Recognition of a helical surface on CutA by a nanobody

The site on CutA, a bacterial divalent-cation tolerance protein, posed a problem of mixed chemistry. Its helices and adjoining loops set alanines and leucines among glutamines, arginines and acidic residues. A binder had to cover nonpolar surface while compensating nearby polar groups for any water it displaced.

Target sequence: MAQPLTLCLTTEASEAQAEALAQALVERGLAACVALTPMRSLYRWRGTLERSQEVQLLIKTSPSRLAELEAAVRQLHSYDTPEWIHWPAEASAAYGAWVAEGCS

Starting nanobody sequence: QVQLVESGGGLVQAGGSLRLSCAASGFISKKSITYWYRQAPGKEREWVAAITYDGGFTRYADSVKGRFTISRDNAKNTVYLQMNSLKPEDTAVYYCNVLIFEDWPNIEDYWGQGTQVTVSA

Folding the sequences together gives this model.
Amino acid sequence: MAQPLTLCLTTEASEAQAEALAQALVERGLAACVALTPMRSLYRWRGTLERSQEVQLLIKTSPSRLAELEAAVRQLHSYDTPEWIHWPAEASAAYGAWVAEGCS
Amino acid sequence: QVQLVESGGGLVQAGGSLRLSCAASGFISKKSITYWYRQAPGKEREWVAAITYDGGFTRYADSVKGRFTISRDNAKNTVYLQMNSLKPEDTAVYYCNVLIFEDWPNIEDYWGQGTQVTVSA
Repeated sequence: MAQPLTLCLTTEASEAQAEALAQALVERGLAACVALTPMRSLYRWRGTLERSQEVQLLIKTSPSRLAELEAAVRQLHSYDTPEWIHWPAEASAAYGAWVAEGCS
Repeated sequence: QVQLVESGGGLVQAGGSLRLSCAASGFISKKSITYWYRQAPGKEREWVAAITYDGGFTRYADSVKGRFTISRDNAKNTVYLQMNSLKPEDTAVYYCNVLIFEDWPNIEDYWGQGTQVTVSA
């Protein structure tokens, strides 16, 4: 019924950088799918409220590829200290199988 | 073109140690990640360890954590895998892999020929 997968979030500075990173991850089989979403970010940086336009990457991968994926993202990301948030999730059997196959 | 050559494999008794080397010829961009993989007979290739270009970030498969250490010497263009407390289950051909992201959409994926590690009981 339910099948486990791992979801990961990171954010790139531009559409081009987000697409390049997503393509690298999918082509290597480190992710089955990466959803790209334009976003506006507000955050405090060195005491100042900053605003930026970025692209969020929602990465759908298998639990067994997570450590390998993290190393790739850390090295290939445009930021020196990229956002990296991940959590386990349950998927429908069909979707989870598709993700597992894409990451095999 | 990048060529990768693994060395340091061999036969060792359980509990022993080996140090594998992956020497690269050619230029390796800072936008690259180096992996070690292994493949035992009749099994799928499995990931073992990863190291970033500057060596500051490493990750390991659960099966080798605490026993294996990945490191690099950029002056020699070489990545190492120190394998301690070896078990018969570590018997495999070990492969070095470098993934280089230089220009969108170009992803370069280089593999060495592999080096055999055999751990006797």

All structures and binding outcomes described here came from computation, and none from experiment. Residues were numbered sequentially along each chain, without an antibody numbering scheme. Every change was made in the nanobody, and each mutant was built from and compared with the current lead, initially the starting design.

(1) Isoleucine was put in place of Phe101, a CDR3 residue that rested against the target's Ala20 and Leu76. The change was predicted to be helpful, and the mutant became the current lead. Ile101 kept those partners and also reached CutA's Leu21 and Ala24, suggesting that a branched aliphatic chain fitted this nonpolar patch better than a flat ring. The nanobody's Ile33 gained contact with target Ala72 and Leu76, although its Trp104 lost a hydrogen bond to Gln23.

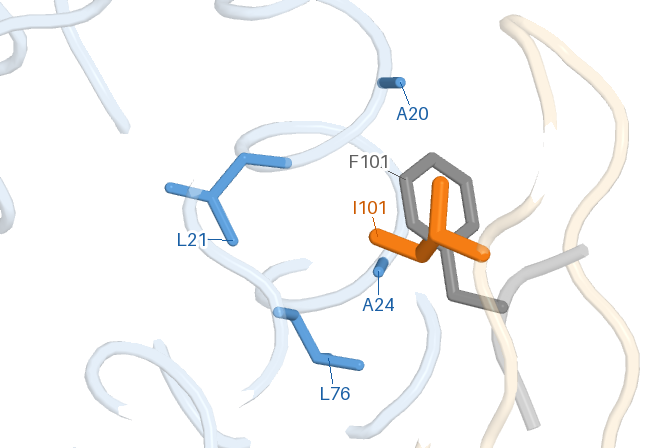
Isoleucine (orange, new) in place of Phe101 (gray, old), with target Ala20, Leu21, Ala24 and Leu76 in blue. These views use one predicted model apiece and draw its polar contacts as dashes; the text counts only contacts that most of the models share.

(2) Arginine in place of Lys31 was combined with alanine in place of Pro105. The CDR1 lysine had hydrogen-bonded to the backbone of target His77, while the CDR3 proline only grazed Gln23. Together they were predicted to be helpful, and both were carried forward. Arg31 hydrogen-bonded to CutA's Gln17 and Leu76 backbone and lay against Leu76 and Ser78, while Ala105 met Ala16 and Gln17. The nanobody also repositioned, its Lys30 and Asp54 forming salt bridges with target Asp80 and Arg74, and its Tyr35 leaving Glu68. Neither change alone could be credited.

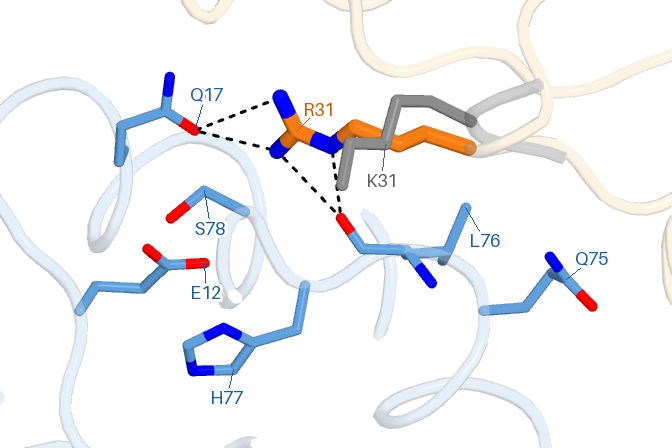
Arginine in place of Lys31, with target Glu12, Gln17, Gln75, Leu76, His77 and Ser78.

(3) This mutant had glutamine in place of Tyr35 and isoleucine in place of Tyr53. Tyr35, in CDR1, had leaned on target Arg28; Tyr53, in CDR2, had touched Gln75 and made a backbone hydrogen bond to it. The pair was predicted to be very harmful, and no reliable binding arrangement emerged. Lost aromatic packing was a plausible cause, but the two effects could not be separated.

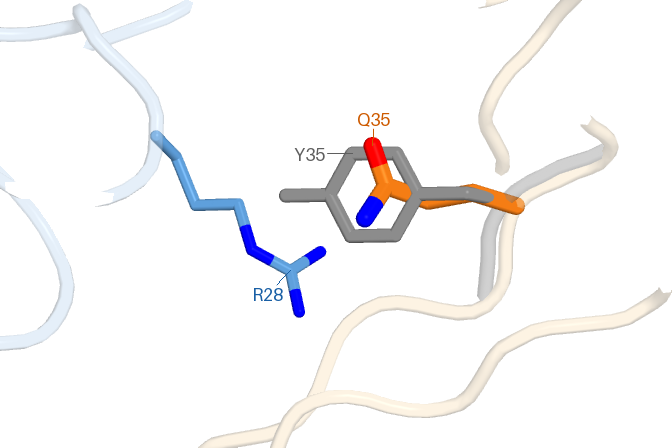
Glutamine in place of Tyr35, overlaid on the earlier design's pose beside target Arg28.

(4) Valine was tried in place of Ile33, the CDR1 residue touching the target's Ala72 and Leu76. Although it removed only one carbon, the change was predicted to be severely harmful. The complex could not be modelled with confidence. Isoleucine's full length was probably needed to reach this nonpolar surface.

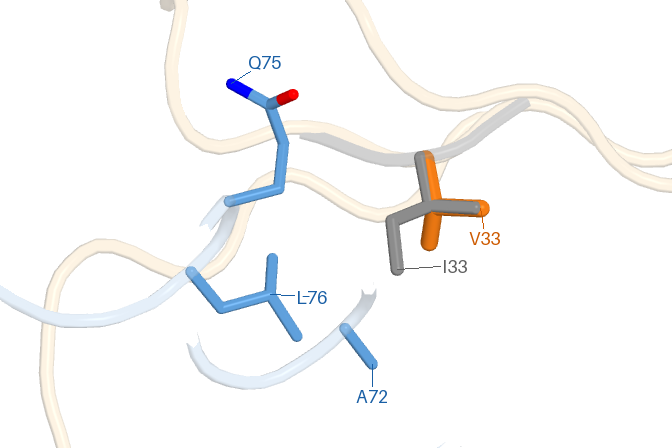
Valine in place of Ile33, overlaid on the earlier pose with target Ala72, Gln75 and Leu76.

(5) Asparagine stood in place of Leu99, a CDR3 residue lying against target Arg28. This was predicted to be highly harmful, leaving the nanobody without a dependable placement. Arginine offers nonpolar methylene groups as well as a charge, and an amide of roughly leucine's size presumably covered them poorly.

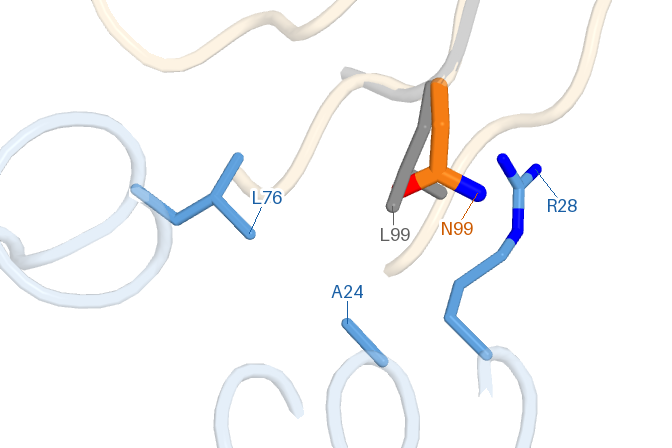
Asparagine in place of Leu99, overlaid on the earlier pose with target Ala24, Arg28 and Leu76.

(6) Tryptophan in place of Leu99 altered the same contact with target Arg28. The prediction was again of a very harmful change, with no convincing complex. An indole can stack on arginine, but here it may have been too bulky. Hydrophobicity alone did not seem sufficient.

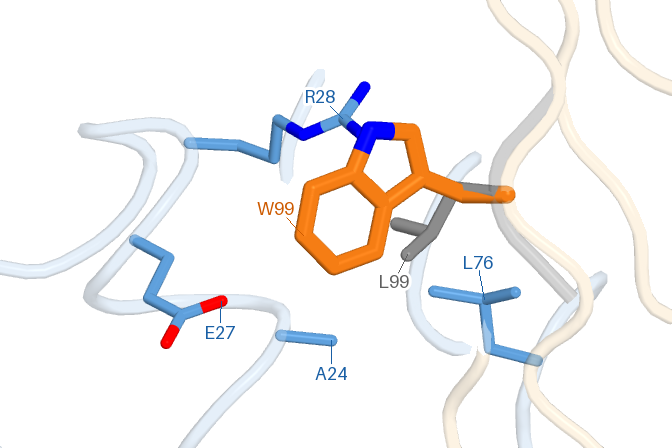
Tryptophan in place of Leu99, overlaid on the earlier pose with target Ala24, Glu27, Arg28 and Leu76.

(7) Glutamine in place of Tyr35, another neighbor of target Arg28, was now tested alone. It was predicted to be strongly harmful, and the docking was left uncertain. This change was thus enough to account for mutant 3, leaving the effect of isoleucine at 53 unknown. A flexible amide apparently could not replace the ring's broad face against the arginine.

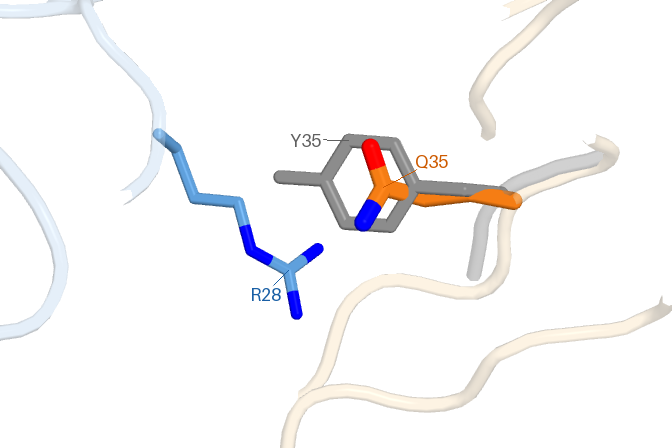
Glutamine in place of Tyr35, overlaid on the earlier pose with target Arg28.

(8) Arginine was introduced in place of Lys30, which formed a salt bridge from CDR1 to target Asp80 and a backbone hydrogen bond to Gln75. Predicted to be helpful, the change entered the current lead. Arg30 kept the salt bridge but not the hydrogen bond, so the contacts did not explain the gain. The guanidinium may simply have paired better with the carboxylate.

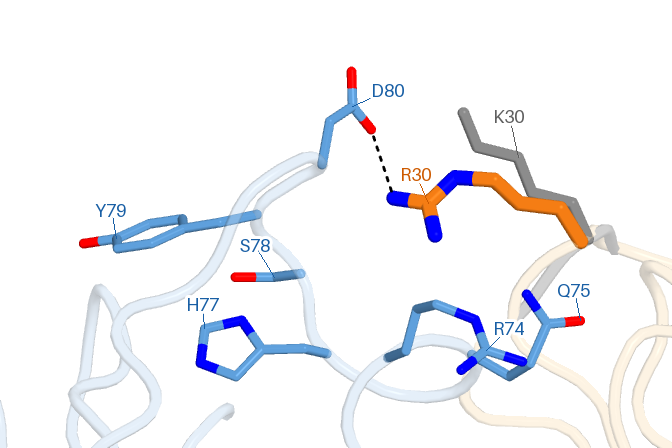
Arginine in place of Lys30, with target Arg74, Gln75, His77, Ser78, Tyr79 and Asp80.

(9) Valine in place of Leu99 shortened the side chain adjoining target Arg28. The mutation was predicted to be very harmful, and no trustworthy complex resulted. Taken with the asparagine and tryptophan mutants, this implied a need for leucine's reach and shape as well as its nonpolar character.

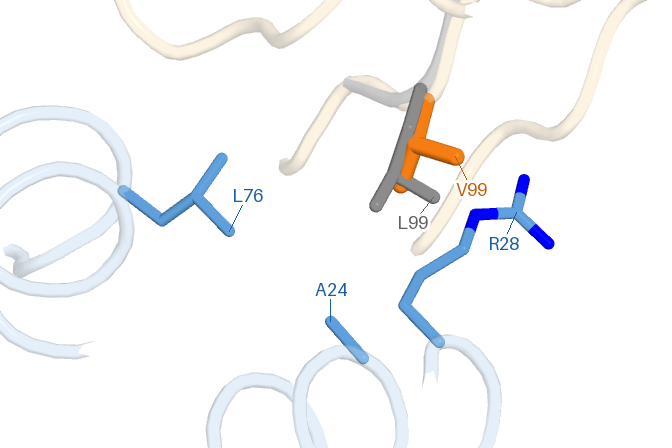
Valine in place of Leu99, with target Ala24, Arg28 and Leu76.

(10) Lysine in place of Arg31 accompanied glutamate in place of Leu99. Arg31 had engaged target Gln17, Leu76 and Ser78, and Leu99 had touched Arg28. The combination was predicted to be severely harmful, with no well-defined binding mode. Any attraction between glutamate and Arg28 was evidently insufficient. Earlier results cast suspicion on the loss of leucine, although the return to lysine could also have contributed.

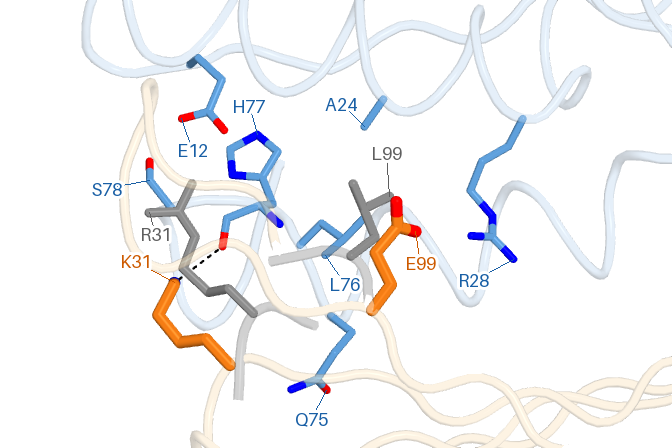
Lysine in place of Arg31 and glutamate in place of Leu99, with target Glu12, Ala24, Arg28, Gln75, Leu76, His77 and Ser78.

(11) Aspartate was put in place of Ile101, which by then contacted the target's Ala20, Leu21 and Leu76. A highly harmful effect was predicted, and the nanobody could not be placed reliably. This patch had accepted phenylalanine and preferred isoleucine; a carboxylate would probably have shed water there with no compensating partner.

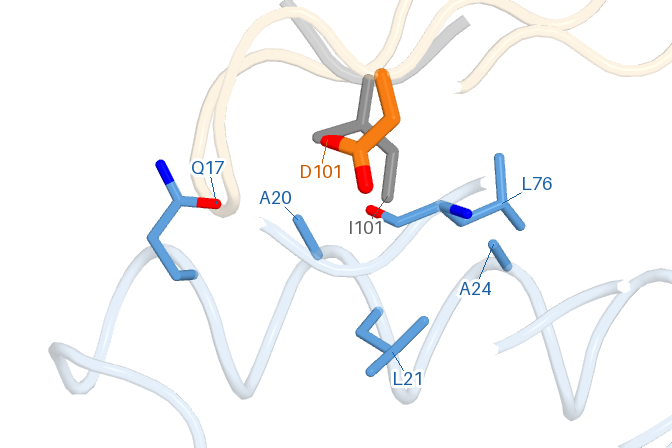
Aspartate in place of Ile101, overlaid on the earlier pose with target Gln17, Ala20, Leu21, Ala24 and Leu76.

(12) Glycine in place of Asp54 removed a CDR2 side chain. The aspartate had formed a salt bridge with target Arg74, and had touched Gln75 and hydrogen-bonded to it through both side chain and backbone. The change was predicted to be very harmful, yielding no credible complex. Loss of the carboxylate was the likely reason, perhaps compounded by a looser loop.

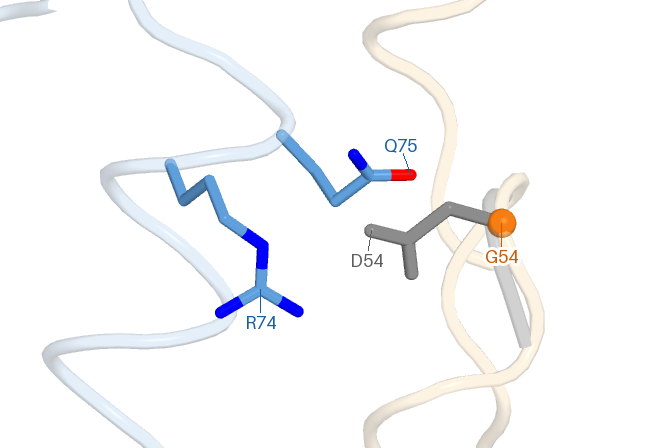
Glycine in place of Asp54, overlaid on the earlier pose with target Arg74 and Gln75.

(13) Glutamine was tested in place of Arg31, which hydrogen-bonded to target Gln17 and the Leu76 backbone and touched Leu76 and Ser78. It was predicted to be markedly harmful. Gln31 retained the Leu76 interactions and touched His77, but lost Gln17 and Ser78, while the nanobody's Asp103 also lost its backbone hydrogen bond to Gln17. The shorter, neutral side chain seemed unable to span these two parts of CutA.

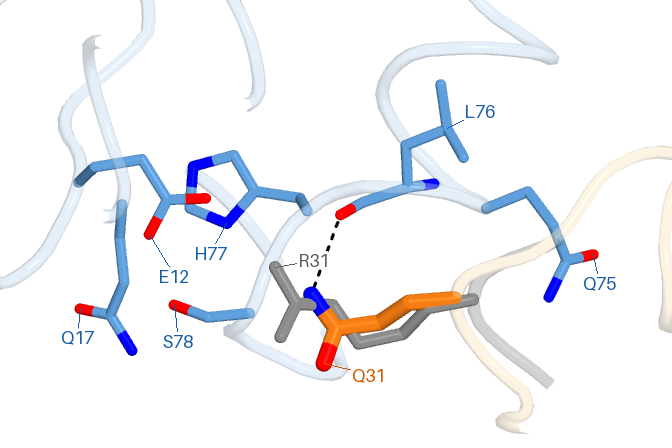
Glutamine in place of Arg31, with target Glu12, Gln17, Gln75, Leu76, His77 and Ser78.

(14) Aspartate took the place of Ile107, a CDR3 residue resting on the target's Ala20 and Gln23. This was predicted to be strongly harmful, and the modelling gave no dependable arrangement. As at position 101, a charge had probably been forced against helical surface better suited to hydrocarbon.

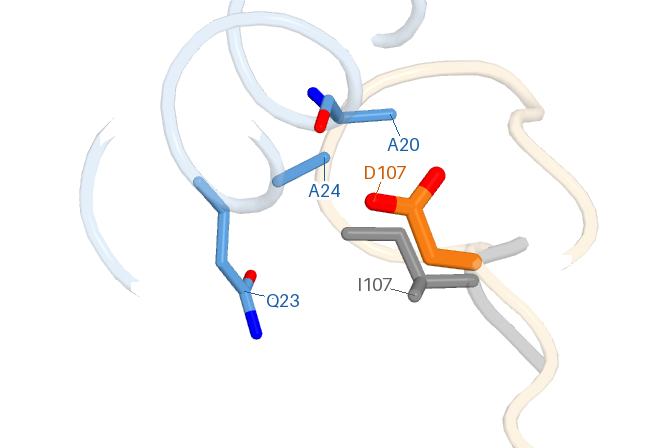
Aspartate in place of Ile107, overlaid on the earlier pose with target Ala20, Gln23 and Ala24.

(15) Aspartate in place of Glu102 shortened a CDR3 residue that made only glancing contact with target Gln17. The change was predicted to be helpful and was retained in the current lead. Asp102 made a backbone hydrogen bond to Gln17. Because that bond did not involve the carboxylate, the benefit may have been indirect, arising from the loop's conformation.

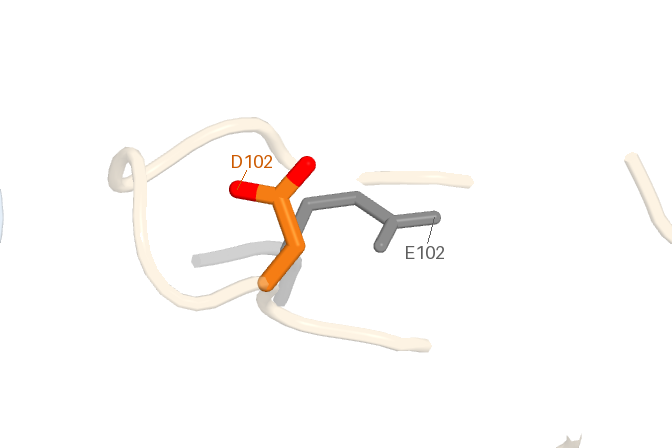
Aspartate in place of Glu102, with no target residue near enough to be drawn.

(16) Glycine was put in place of Ile33, the partner of target Ala72 and Leu76. The prediction was strongly harmful. Gly33 merely brushed CutA's Gln75, and the nanobody settled differently. Its Phe57 gained contact with target Arg74, but Arg31 lost packing with Leu76 and a bond to the His77 backbone, and Tyr35 no longer lay against Arg28. Together with the valine result, this suggested that Ile33 helped seat its neighbors.

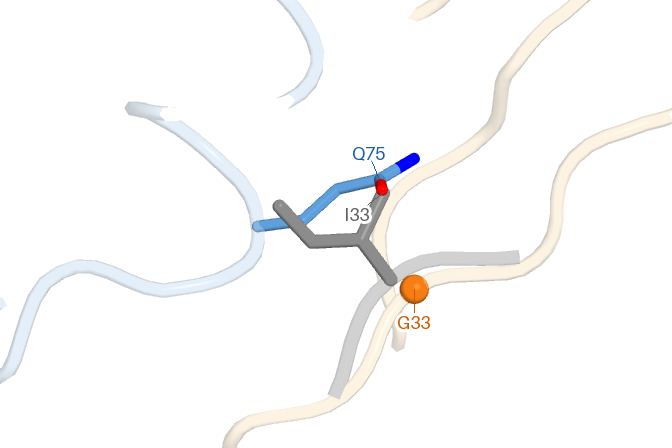
Glycine in place of Ile33, with the old binder laid onto the new pose beside target Gln75.

(17) Aspartate was placed at two positions, in place of Tyr35 and in place of Leu99. Both had contacted target Arg28, the tyrosine now also through a hydrogen bond. The double mutant was predicted to be very harmful and gave no reliable complex. Neither change was isolated, but complementary charge apparently could not substitute for close packing around this arginine.

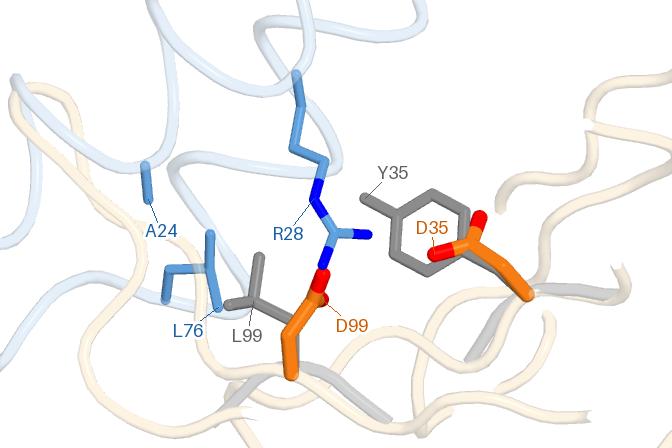
Aspartates in place of Leu99 and Tyr35, overlaid on the earlier pose with target Ala24, Arg28 and Leu76.

(18) Tryptophan was tried in place of Ser32, a CDR1 residue only marginally in contact with target Gln75 and Leu76. It was predicted to be highly harmful. Trp32 engaged them no more closely. The nanobody's Ile33 and Tyr35 gained contacts, but Arg31 lost its packing with target Leu76 and its bond to the His77 backbone, and Thr52 left Ala71. The added bulk may have disturbed the loop.

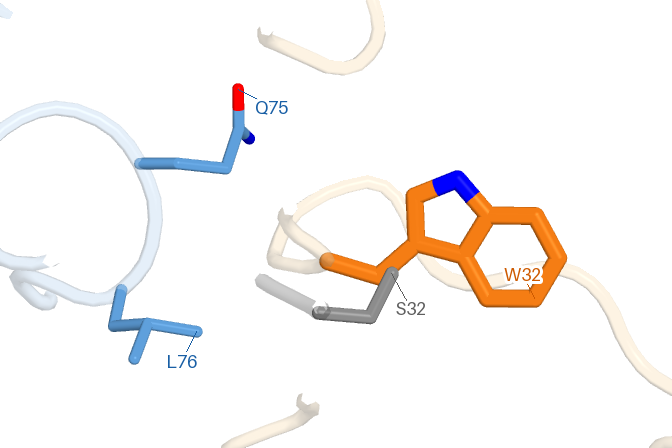
Tryptophan in place of Ser32, with target Gln75 and Leu76.

Mutant 15 was therefore the best design, carrying Arg30, Arg31, Ile101, Asp102 and Ala105. Its interface was modelled with confidence, and it was predicted to bind far better than the starting nanobody.

Final nanobody sequence: QVQLVESGGGLVQAGGSLRLSCAASGFISRRSITYWYRQAPGKEREWVAAITYDGGFTRYADSVKGRFTISRDNAKNTVYLQMNSLKPEDTAVYYCNVLIIDDWANIEDYWGQGTQVTVSA

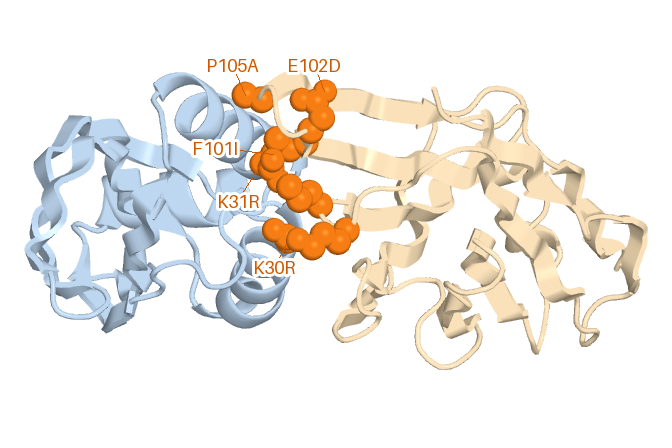
The final complex, with CutA pale blue, the nanobody pale orange and the side chains that differ from the start as orange spheres.

The predictions favored closely fitted aliphatic side chains on CutA's nonpolar surface: Ile101 against Ala20, Leu21 and Leu76, Ile33 against Ala72 and Leu76, and Ile107 against Ala20 and Gln23. Around target Arg28 they favored the ring of Tyr35 and the particular shape of Leu99. The nanobody's Asn97 and Asp109 supplied polar partners for that arginine, although neither was varied.

Among polar contacts, they favored arginine at nanobody position 30 for target Asp80, aspartate at 54 for Arg74 and Gln75, and arginine at 31 to link Gln17 with the Leu76 to Ser78 segment. Aspartate was preferred to glutamate at 102, while Ala105 was supported only in company with Arg31. The predictions argued against putting acidic groups in place of packing residues, shortening side chains at 31, 33, 54 or 99, removing the ring at 35, and adding tryptophan's bulk at 32 or 99.